# Shaping a nanobody against a Micromonospora I36 protein

The target is a *Micromonospora* protein of peptidase inhibitor family I36, and the sequence shown may be one domain of it. Its binding site spans strands and loops, mixing aromatic side chains with polar and charged ones.

Target sequence: MAGSRPLRTLFTAFLGGVLALLPAPPVSAGPERGGPGPVALDQEMRSYLARHPGGTPINANEISYDGGAFVVTLRRPVGTYGADCPSGWFCFYEWPYYGYPRGRLSSCGKQNLANWGWQYRAASAHYSLASGSVTFQYHNMSLFSVSVQNRVVGDAGPYRDWANYVYRRC

Starting nanobody: EVQLVESGGGLVQAGGSLRLSCAASGFTPSFYLMGWYRQAPGKQRVVVASISSGGSTIYPDSVKGRFTISRDNAKNTVYLQMNSLKPEDTAVYYCAKLDYDDPFGYHWGQGTQVTVSS

Predicted starting complex, target first:
């Protein structure tokens, strides 16, 4: 997906395509009970699930894959800043400097990011486990790492959007 | 339609050089991650060079320092310069375009044979 920014441009296209525009009407919220965020995120959530099937929403902002083995968080939670990976996980972010969406994993060994549509998207990372390290890889070639000794990479630099695997040494 | 056409392969003596070309049509190569892969008989296809849309490159240790990927945006062509060739470099070489819309896929050319004799 992030494999390159162009995909996010929706270009889509090219154009030839008639963009039949339809700004879909927004979903109406029901009776007010709380903030309006759930309504907007529901549309974003539905769109994300359509592009990345196999997930189960676990709240208004997060989708779980493979029984919780991988979780994506679509927007930064209110009141958090910077590298914000929860304890017990390692995280990778679509944008440099910990820009959301955020994926999180904890599994040992080599993991194919394409299993969750995160190949070619990671641009920053945060390691929040008590031991070990994770290396972001393009095929078998190491790009950058985070570990208990160096917990953050705020900008993968020339390797933004390269990783299709991670390897966690537990 | 996306097409990649490799050329420049052939027979060369060990220590020699070859330059492979990949002519691209149906897309703009500078917007995509492009790569050269090779496959020897009975072996898996493996990457030997890649270049990102931003121009950064990566090589496995087996060819680092000997192979150079480059591109000419005006000609929509990606090159692989191979120097100091070894018999172990004998393989079919493929140009590849990463397909960001297909997370498991690349578009491949038909390949060009490189044979390095001792």
């Amino acid at each position: 997906m992030a494999g390159s920014r162009p995909l996010r441009t929706l270009f889509t296209a090219f154009l030839g395509g008639v963009l039949a525009l339809l700004p879909a009407p927004p979903v109406s919220a029901g009776p007010e009970r709380g903030g309006p965020g759930p309504v907007a995120l529901d549309q974003e959530m539905r769109s994300y699930l359509a592009r990345h099937p196999g997930g189960t929403p676990i709240n208004a902002n997060e989708i779980s894959y493979d029984g919780g083995a991988f979780v994506v968080t679509l927007r930064r939670p209110v009141g958090t800043y910077g590298a914000d990976c929860p304890s017990g996980w390692f995280c990778f972010y679509e944008w440099p400097y910990y820009g959301y969406p955020r994926g999180r994993l904890s599994s040992c060994g080599k993991q194919n990011l394409a299993n969750w549509g995160w190949q070619y998207r990671a641009a920053s990372a945060h390691y929040s486990l008590a031991s070990g390290s994770v290396t972001f890889q393009y095929h078998n070639m190491s790009l950058f790492s985070v570990s208990v000794q160096n917990r953050v990479v705020g900008d993968a630099g020339p390797y933004r959007d390269w990783a299709n695997y991670v390897y966690r040494r537990c | 339609e996306v097409q990649l056409v490799e050329s420049g392969g052939g027979l060369v003596q060990a220590g020699g050089s070859l330059r492979l070309s990949c002519a691209a049509s149906g897309f703009t190569p500078s917007f995509y991650l492009m790569g050269w892969y090779r496959q020897a008989p009975g072996k898996q296809r493996v990457v030997v060079a890649s270049i990102s849309s931003g121009g950064s490159t990566i090589y496995p240790d087996s060819v680092k320092g000997r192979f150079t990927i480059s591109r000419d945006n005006a000609k929509n062509t990606v090159y692989l310069q191979m120097n100091s060739l070894k018999p172990e470099d004998t393989a079919v070489y493929y140009c590849a375009k990463l397909d960001y819309d297909d997370p498991f896929g690349y578009h491949w050319g038909q390949g060009t044979q490189v044979t390095v004799s001792s």

Residues are numbered sequentially along each chain, with no antibody numbering scheme. The target's strands present Tyr138 and Met141, while its loops supply Tyr120, His139 and Trp162. The nanobody meets them with its framework and its binding loops, CDR1, CDR2 and CDR3.

All structures and outcomes here are computed, and only experiments could confirm them. Each trial applies one or more swaps to the baseline, meaning the best design so far.

## Trial 1: p.Ser50Leu

What happens when leucine replaces Ser50 in CDR2? The swap is predicted to be deleterious. Serine hydrogen-bonds to the target's Tyr138 and rests against both that ring and Trp162, whereas the variant has no reliable binding pose. Leucine lacks the hydroxyl and may be too bulky for this spot. Ser50 stays.

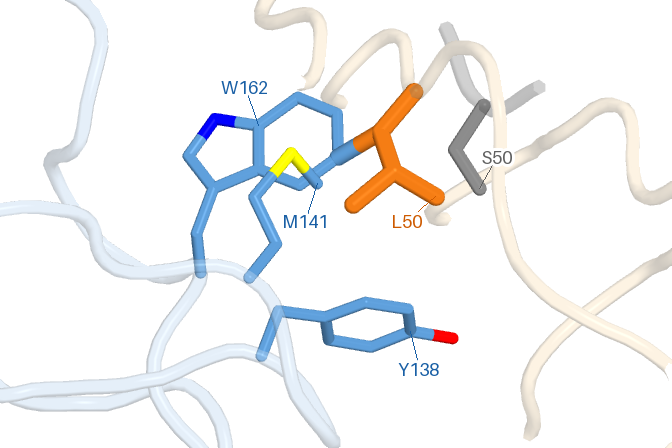
The p.Ser50Leu swap, with the old side chain in gray, the new one in orange and the target's Tyr138, Met141 and Trp162 in blue. The close-ups each come from a single predicted structure, whose polar contacts are dashed; the text follows the consensus of the predictions, so the two can differ.

## Trial 2: p.Ser50Leu and p.Ser56Val

How does that leucine fare alongside a valine at CDR2 position 56? The modelled interaction gets much weaker, and both swaps are dropped. In the baseline, Ser56 hydrogen-bonds to the target's Trp162 and the backbone of Pro158. The variant, missing both serine hydroxyls, cannot be placed with confidence. Since it does worse than p.Ser50Leu alone, valine probably adds a cost of its own in this setting.

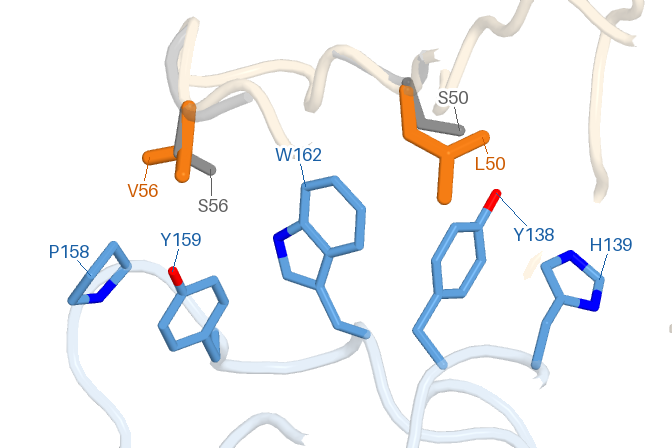
The p.Ser50Leu and p.Ser56Val variant laid onto the baseline pose, beside the target's Tyr138, Pro158 and Trp162.

## Trial 3: p.Ile58Tyr

Does an aromatic ring suit position 58 of CDR2? Tyrosine is computed to be strongly unfavorable. Ile58 nestles against the target's Tyr138, Met141 and Trp162, and no dependable pose emerges once it is replaced. This hydrophobic patch may fit a compact, branched side chain better than a long ring with a polar tip. The baseline keeps isoleucine.

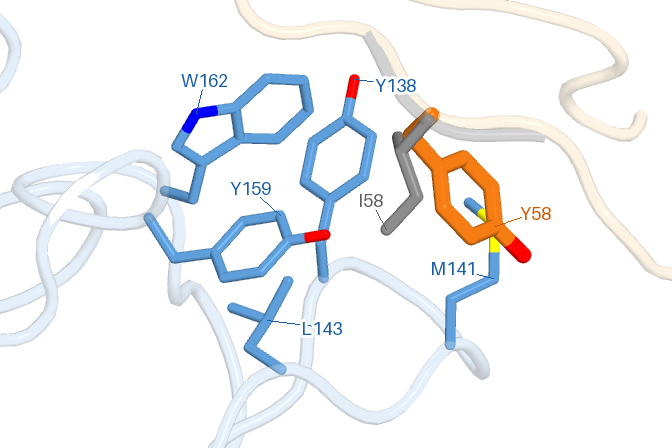
The p.Ile58Tyr variant laid onto the baseline pose, with the target's Tyr138, Met141 and Trp162.

## Trial 4: p.Tyr100Phe

What comes of removing the hydroxyl from Tyr100 in CDR3? The swap is predicted to be highly deleterious and is set aside. Tyrosine only grazes the target's Leu7 and Tyr120, and the phenylalanine variant's placement is uncertain. The position may prefer some polarity, but such faint contacts do not explain so large a loss.

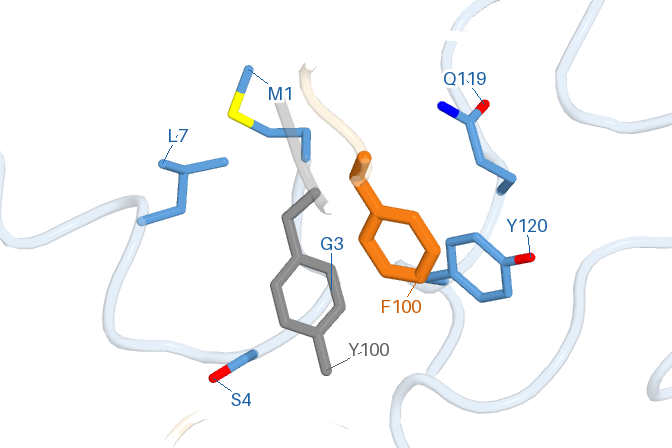
The p.Tyr100Phe variant overlaid on the baseline pose, near the target's Leu7, Gln119 and Tyr120.

## Trial 5: p.Ser52Leu

How does leucine do in place of Ser52 in CDR2? The modelled interaction becomes far weaker. The small serine lies against the target's Trp162, while the variant yields no trustworthy pose. Leucine often pairs well with tryptophan, but here its bulk could hold the loop away from the ring. Serine is retained.

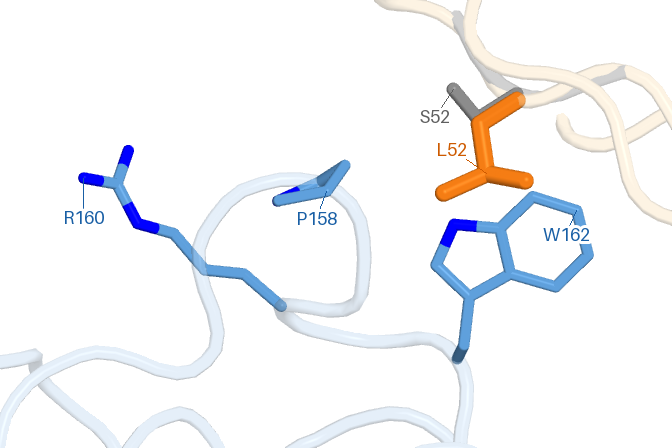
The p.Ser52Leu variant laid onto the baseline pose, with the target's Pro158, Arg160 and Trp162.

## Trial 6: p.Ser56Gly and p.Tyr100Asn

What if CDR2 and CDR3 each receive a smaller residue? The pair is computed to be unfavorable, so the starting design remains the baseline. Glycine removes the side chain of Ser56, which hydrogen-bonds to the target's Trp162 and Pro158 backbone, and asparagine replaces the ring that brushes its Leu7 and Tyr120. The resulting pose is uncertain, and neither swap can be blamed alone.

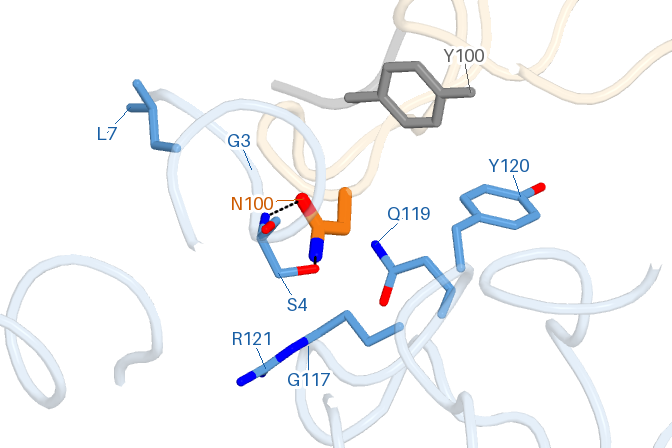
The p.Tyr100Asn swap, with the target's Leu7, Gln119, Tyr120 and Arg121.

## Trial 7: p.Ser53Arg

Does a positive charge suit position 53 of CDR2? Arginine is predicted to be beneficial. Serine makes only glancing contact with the target's Ser4, whereas arginine forms a salt bridge with its Asp161, and the pose shifts. A long, basic side chain reaching an acidic partner is the likely source of the gain. Arg53 joins the baseline.

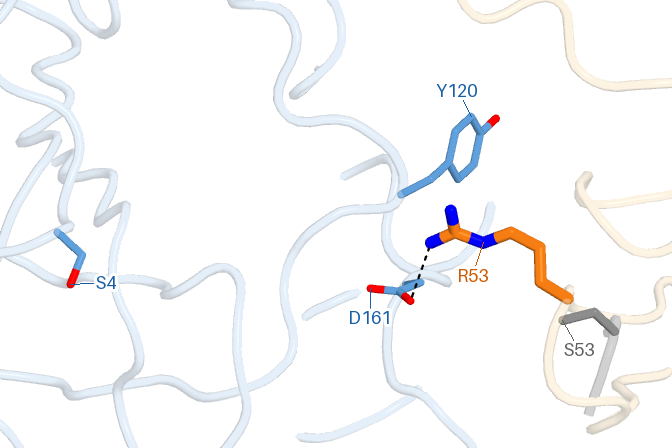
The p.Ser53Arg swap, with the target's Ser4, Tyr120 and Asp161.

## Trial 8: p.Leu33Val and p.Phe104Asn

What follows from shortening Leu33 in CDR1 while making position 104 in CDR3 polar? The modelled interaction gets weaker, and neither swap is kept. In the baseline, Leu33 touches the target's Tyr120, Tyr138 and Trp162, while Phe104 leans on its Ala114 and Asn115. The variant has no convincing pose. Lost hydrophobic packing is a plausible cause, though it could come from either position or both.

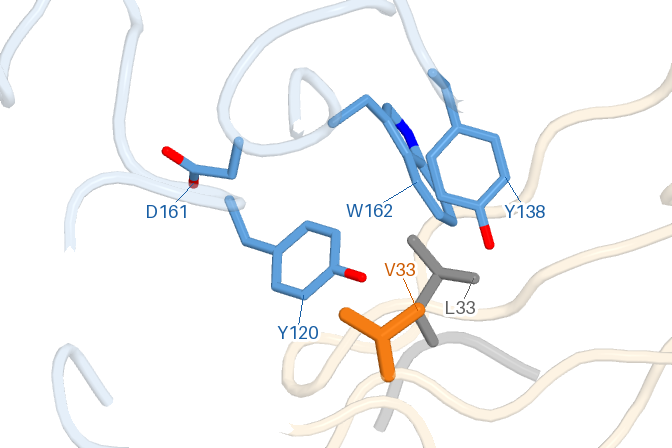
The p.Leu33Val swap, with the target's Tyr120, Tyr138 and Trp162.

## Trial 9: p.Ile58Tyr

How does tyrosine at position 58 behave with Arg53 in the nanobody? It is again predicted to be highly deleterious. Ile58 still sits against the target's Tyr138, Met141 and Trp162, and the variant again cannot be positioned reliably. The same result in both backgrounds suggests a local problem of fit. Ile58 stays.

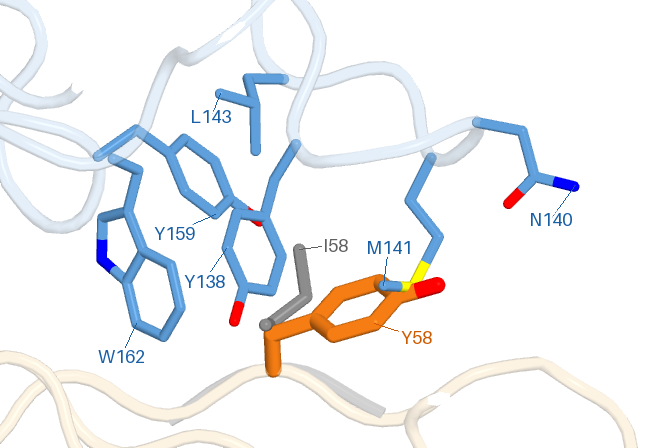
The p.Ile58Tyr variant overlaid on the baseline pose, near the target's Tyr138, Met141, Leu143 and Trp162.

## Trial 10: p.Tyr100Arg

What does arginine do at CDR3 position 100? It is computed to be favorable and enters the baseline. Where tyrosine skims the target's Tyr120, arginine forms a salt bridge with Glu94, lies against Tyr120 and Arg121, and hydrogen-bonds through its own backbone to Gln119.

The pose shifts too: the nanobody's Leu98 gains contact with target Tyr138, while its Tyr106 loses a hydrogen bond to target Tyr120. The gains apparently outweigh both that loss and the nearby like charge of the target's Arg121. Neither phenylalanine nor asparagine offers this combination of reach and charge.

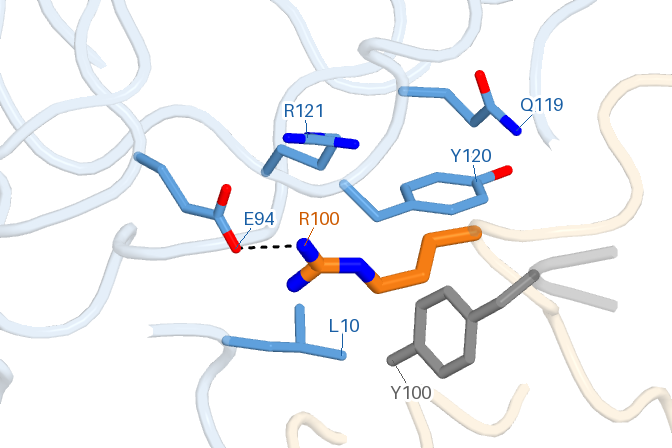
The p.Tyr100Arg swap, with the old binder laid onto the new pose beside the target's Glu94, Gln119, Tyr120 and Arg121.

## Trial 11: p.Tyr106Ile

How does isoleucine compare with Tyr106 in CDR3? The modelled interaction gets stronger, and Ile106 is carried forward. By now the tyrosine scarcely reaches the target's Tyr120 and His139, and isoleucine makes no consistent contact with the target. The pose shifts, but the contacts do not explain the improvement.

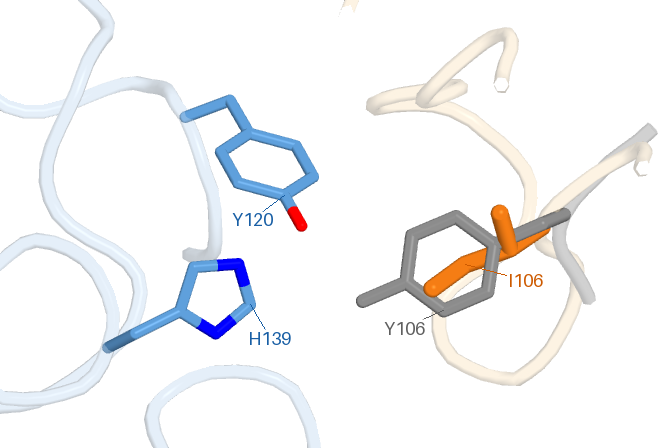
The p.Tyr106Ile swap, with the target's Tyr120 and His139.

## Trial 12: p.Arg53Lys and p.Ser56Thr

What is the effect of two conservative swaps in CDR2? Together they are predicted to be beneficial, and both join the baseline. Lys53 preserves the salt bridge to the target's Asp161. Thr56 rests against the target's Pro158 and Trp162, without the hydrogen bonds that serine makes to them.

Those bonds therefore seem dispensable in this setting. Threonine's extra methyl group may improve packing, or lysine may fit the salt bridge better, but no variant separates the two.

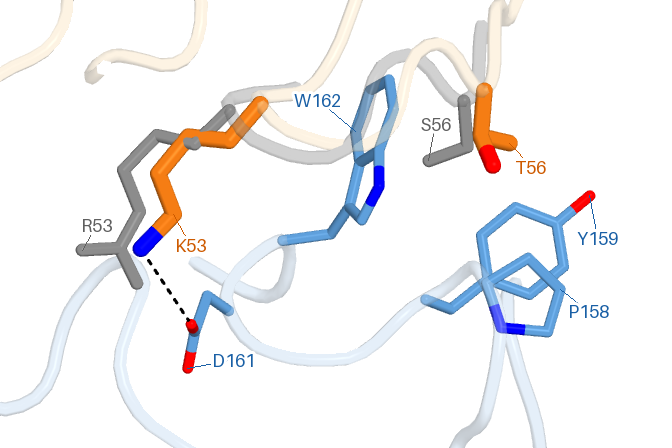
The p.Arg53Lys and p.Ser56Thr swaps, with the target's Pro158, Asp161 and Trp162.

## Trial 13: p.Leu98Tyr

Does tyrosine suit position 98 of CDR3? The swap is computed to be unfavorable. Leucine contacts the target's Tyr120 and Tyr138. Tyrosine keeps the former but trades the latter for packing and a hydrogen bond with Gln119.

Elsewhere, the nanobody's Arg100 loses its backbone bond to target Gln119 and gains a salt bridge to Asp161, and its Val47 picks up target Tyr138. The larger ring may disturb more than it adds, though these mixed changes point to no single cause. Leu98 stays.

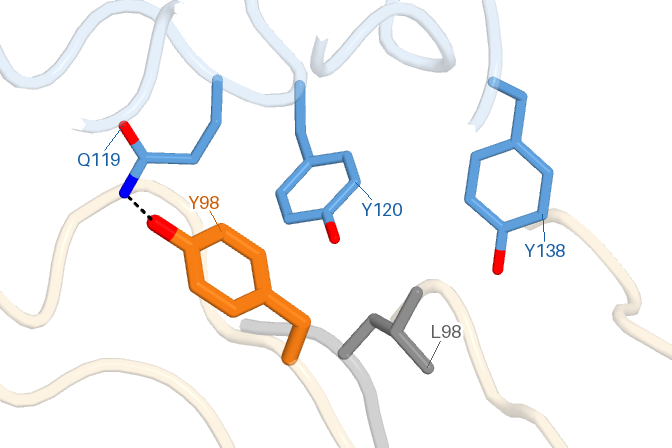
The p.Leu98Tyr swap, with the target's Gln119, Tyr120 and Tyr138.

## Trial 14: p.Leu33Lys

What happens when lysine takes position 33 in CDR1? The modelled interaction gets much weaker, and the swap is discarded. Leucine sits among the target's Tyr120, Tyr138 and Trp162. With lysine the nanobody adopts a different pose, in which the new residue forms salt bridges with the target's Glu94 and Asp161, hydrogen-bonds to the Glu94 backbone and lies against Glu94 and Trp95. These new charge pairs seem unable to repay the loss of leucine's fit in the aromatic cluster.

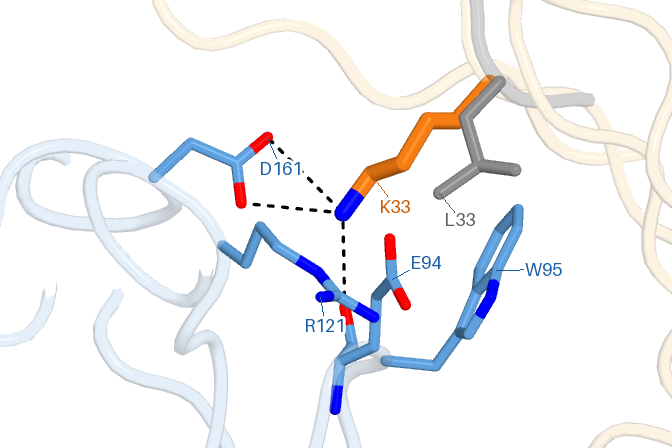
The p.Leu33Lys swap, with the old binder laid onto the new pose beside the target's Glu94, Trp95 and Asp161.

## Trial 15: p.Leu98Met

How does a flexible methionine fare at position 98? It is predicted to be neutral. Methionine keeps leucine's contact with the target's Tyr120 but loses Tyr138, which the nanobody's framework residue Val47 now touches. These changes may roughly cancel, and the baseline is unchanged.

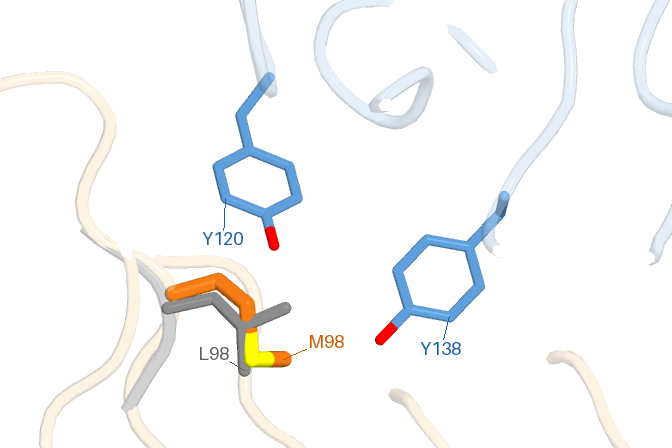
The p.Leu98Met swap, with the target's Tyr120 and Tyr138.

## Trial 16: p.Leu98Ile

What about leucine's isomer, isoleucine, at the same position? The modelled interaction stays about as strong. Both residues pack against the target's Tyr120 and Tyr138, which probably accounts for the tie. The nanobody's Thr56 gains contact with target Tyr159, and its Arg100 adds a hydrogen bond to the target's Tyr120 backbone and a salt bridge to Asp161, yet these bring no clear predicted benefit. Leu98 is kept.

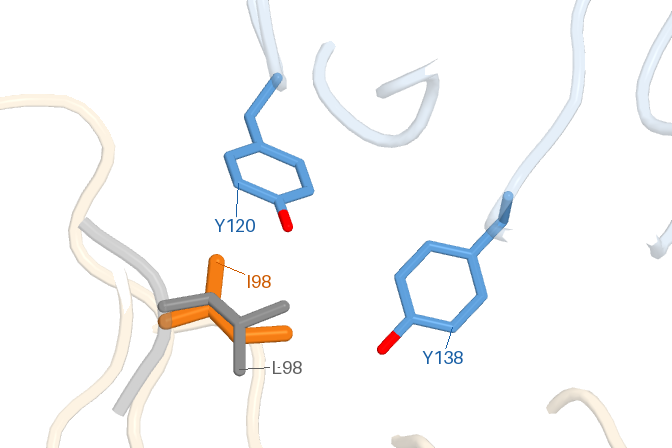
The p.Leu98Ile swap, with the target's Tyr120 and Tyr138.

## The resulting design

The best design is the one from trial 12, carrying p.Ser53Lys, p.Ser56Thr, p.Tyr100Arg and p.Tyr106Ile relative to the start. It is computed to be far more favorable than the starting nanobody, and its interface is predicted with confidence.

Final nanobody: EVQLVESGGGLVQAGGSLRLSCAASGFTPSFYLMGWYRQAPGKQRVVVASISKGGTTIYPDSVKGRFTISRDNAKNTVYLQMNSLKPEDTAVYYCAKLDRDDPFGIHWGQGTQVTVSS

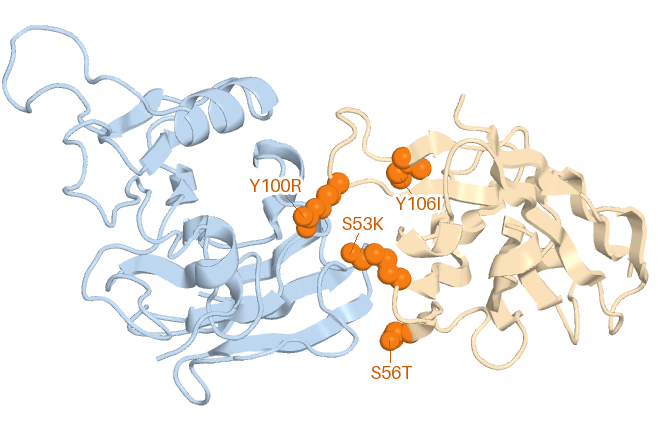
The whole final complex, with the target in pale blue, the nanobody in pale orange and the side chains that differ from the start as orange spheres.

## What this target wants from a binder

The predictions favor aliphatic side chains against the target's aromatic center of Tyr120, Tyr138 and Trp162. The nanobody's Leu33, Ile58 and Leu98 share this job, and position 98 accepts isoleucine or methionine about equally well. Beside target Trp162, the favored binder residues are small: serine at 50, which also hydrogen-bonds to target Tyr138, serine at 52, and threonine at 56, tested only together with Lys53. In the framework, Tyr37 and Val47 meet the target's His139, and Pro60 meets its Met141.

Around that center, the predictions favor complementary charges. Lysine or arginine at binder position 53 pairs with target Asp161, and arginine at 100 pairs with target Glu94. The nanobody's unchanged Asp101 also forms a salt bridge with target Arg121 in the final model. Isoleucine is preferred to tyrosine at binder position 106, for reasons that remain unclear.

On the same computed evidence, a binder should avoid leucine at 50 or 52, tyrosine at 58 or 98, phenylalanine at 100 and lysine at 33. New salt bridges are expected to help when they leave the packing against the aromatic center intact.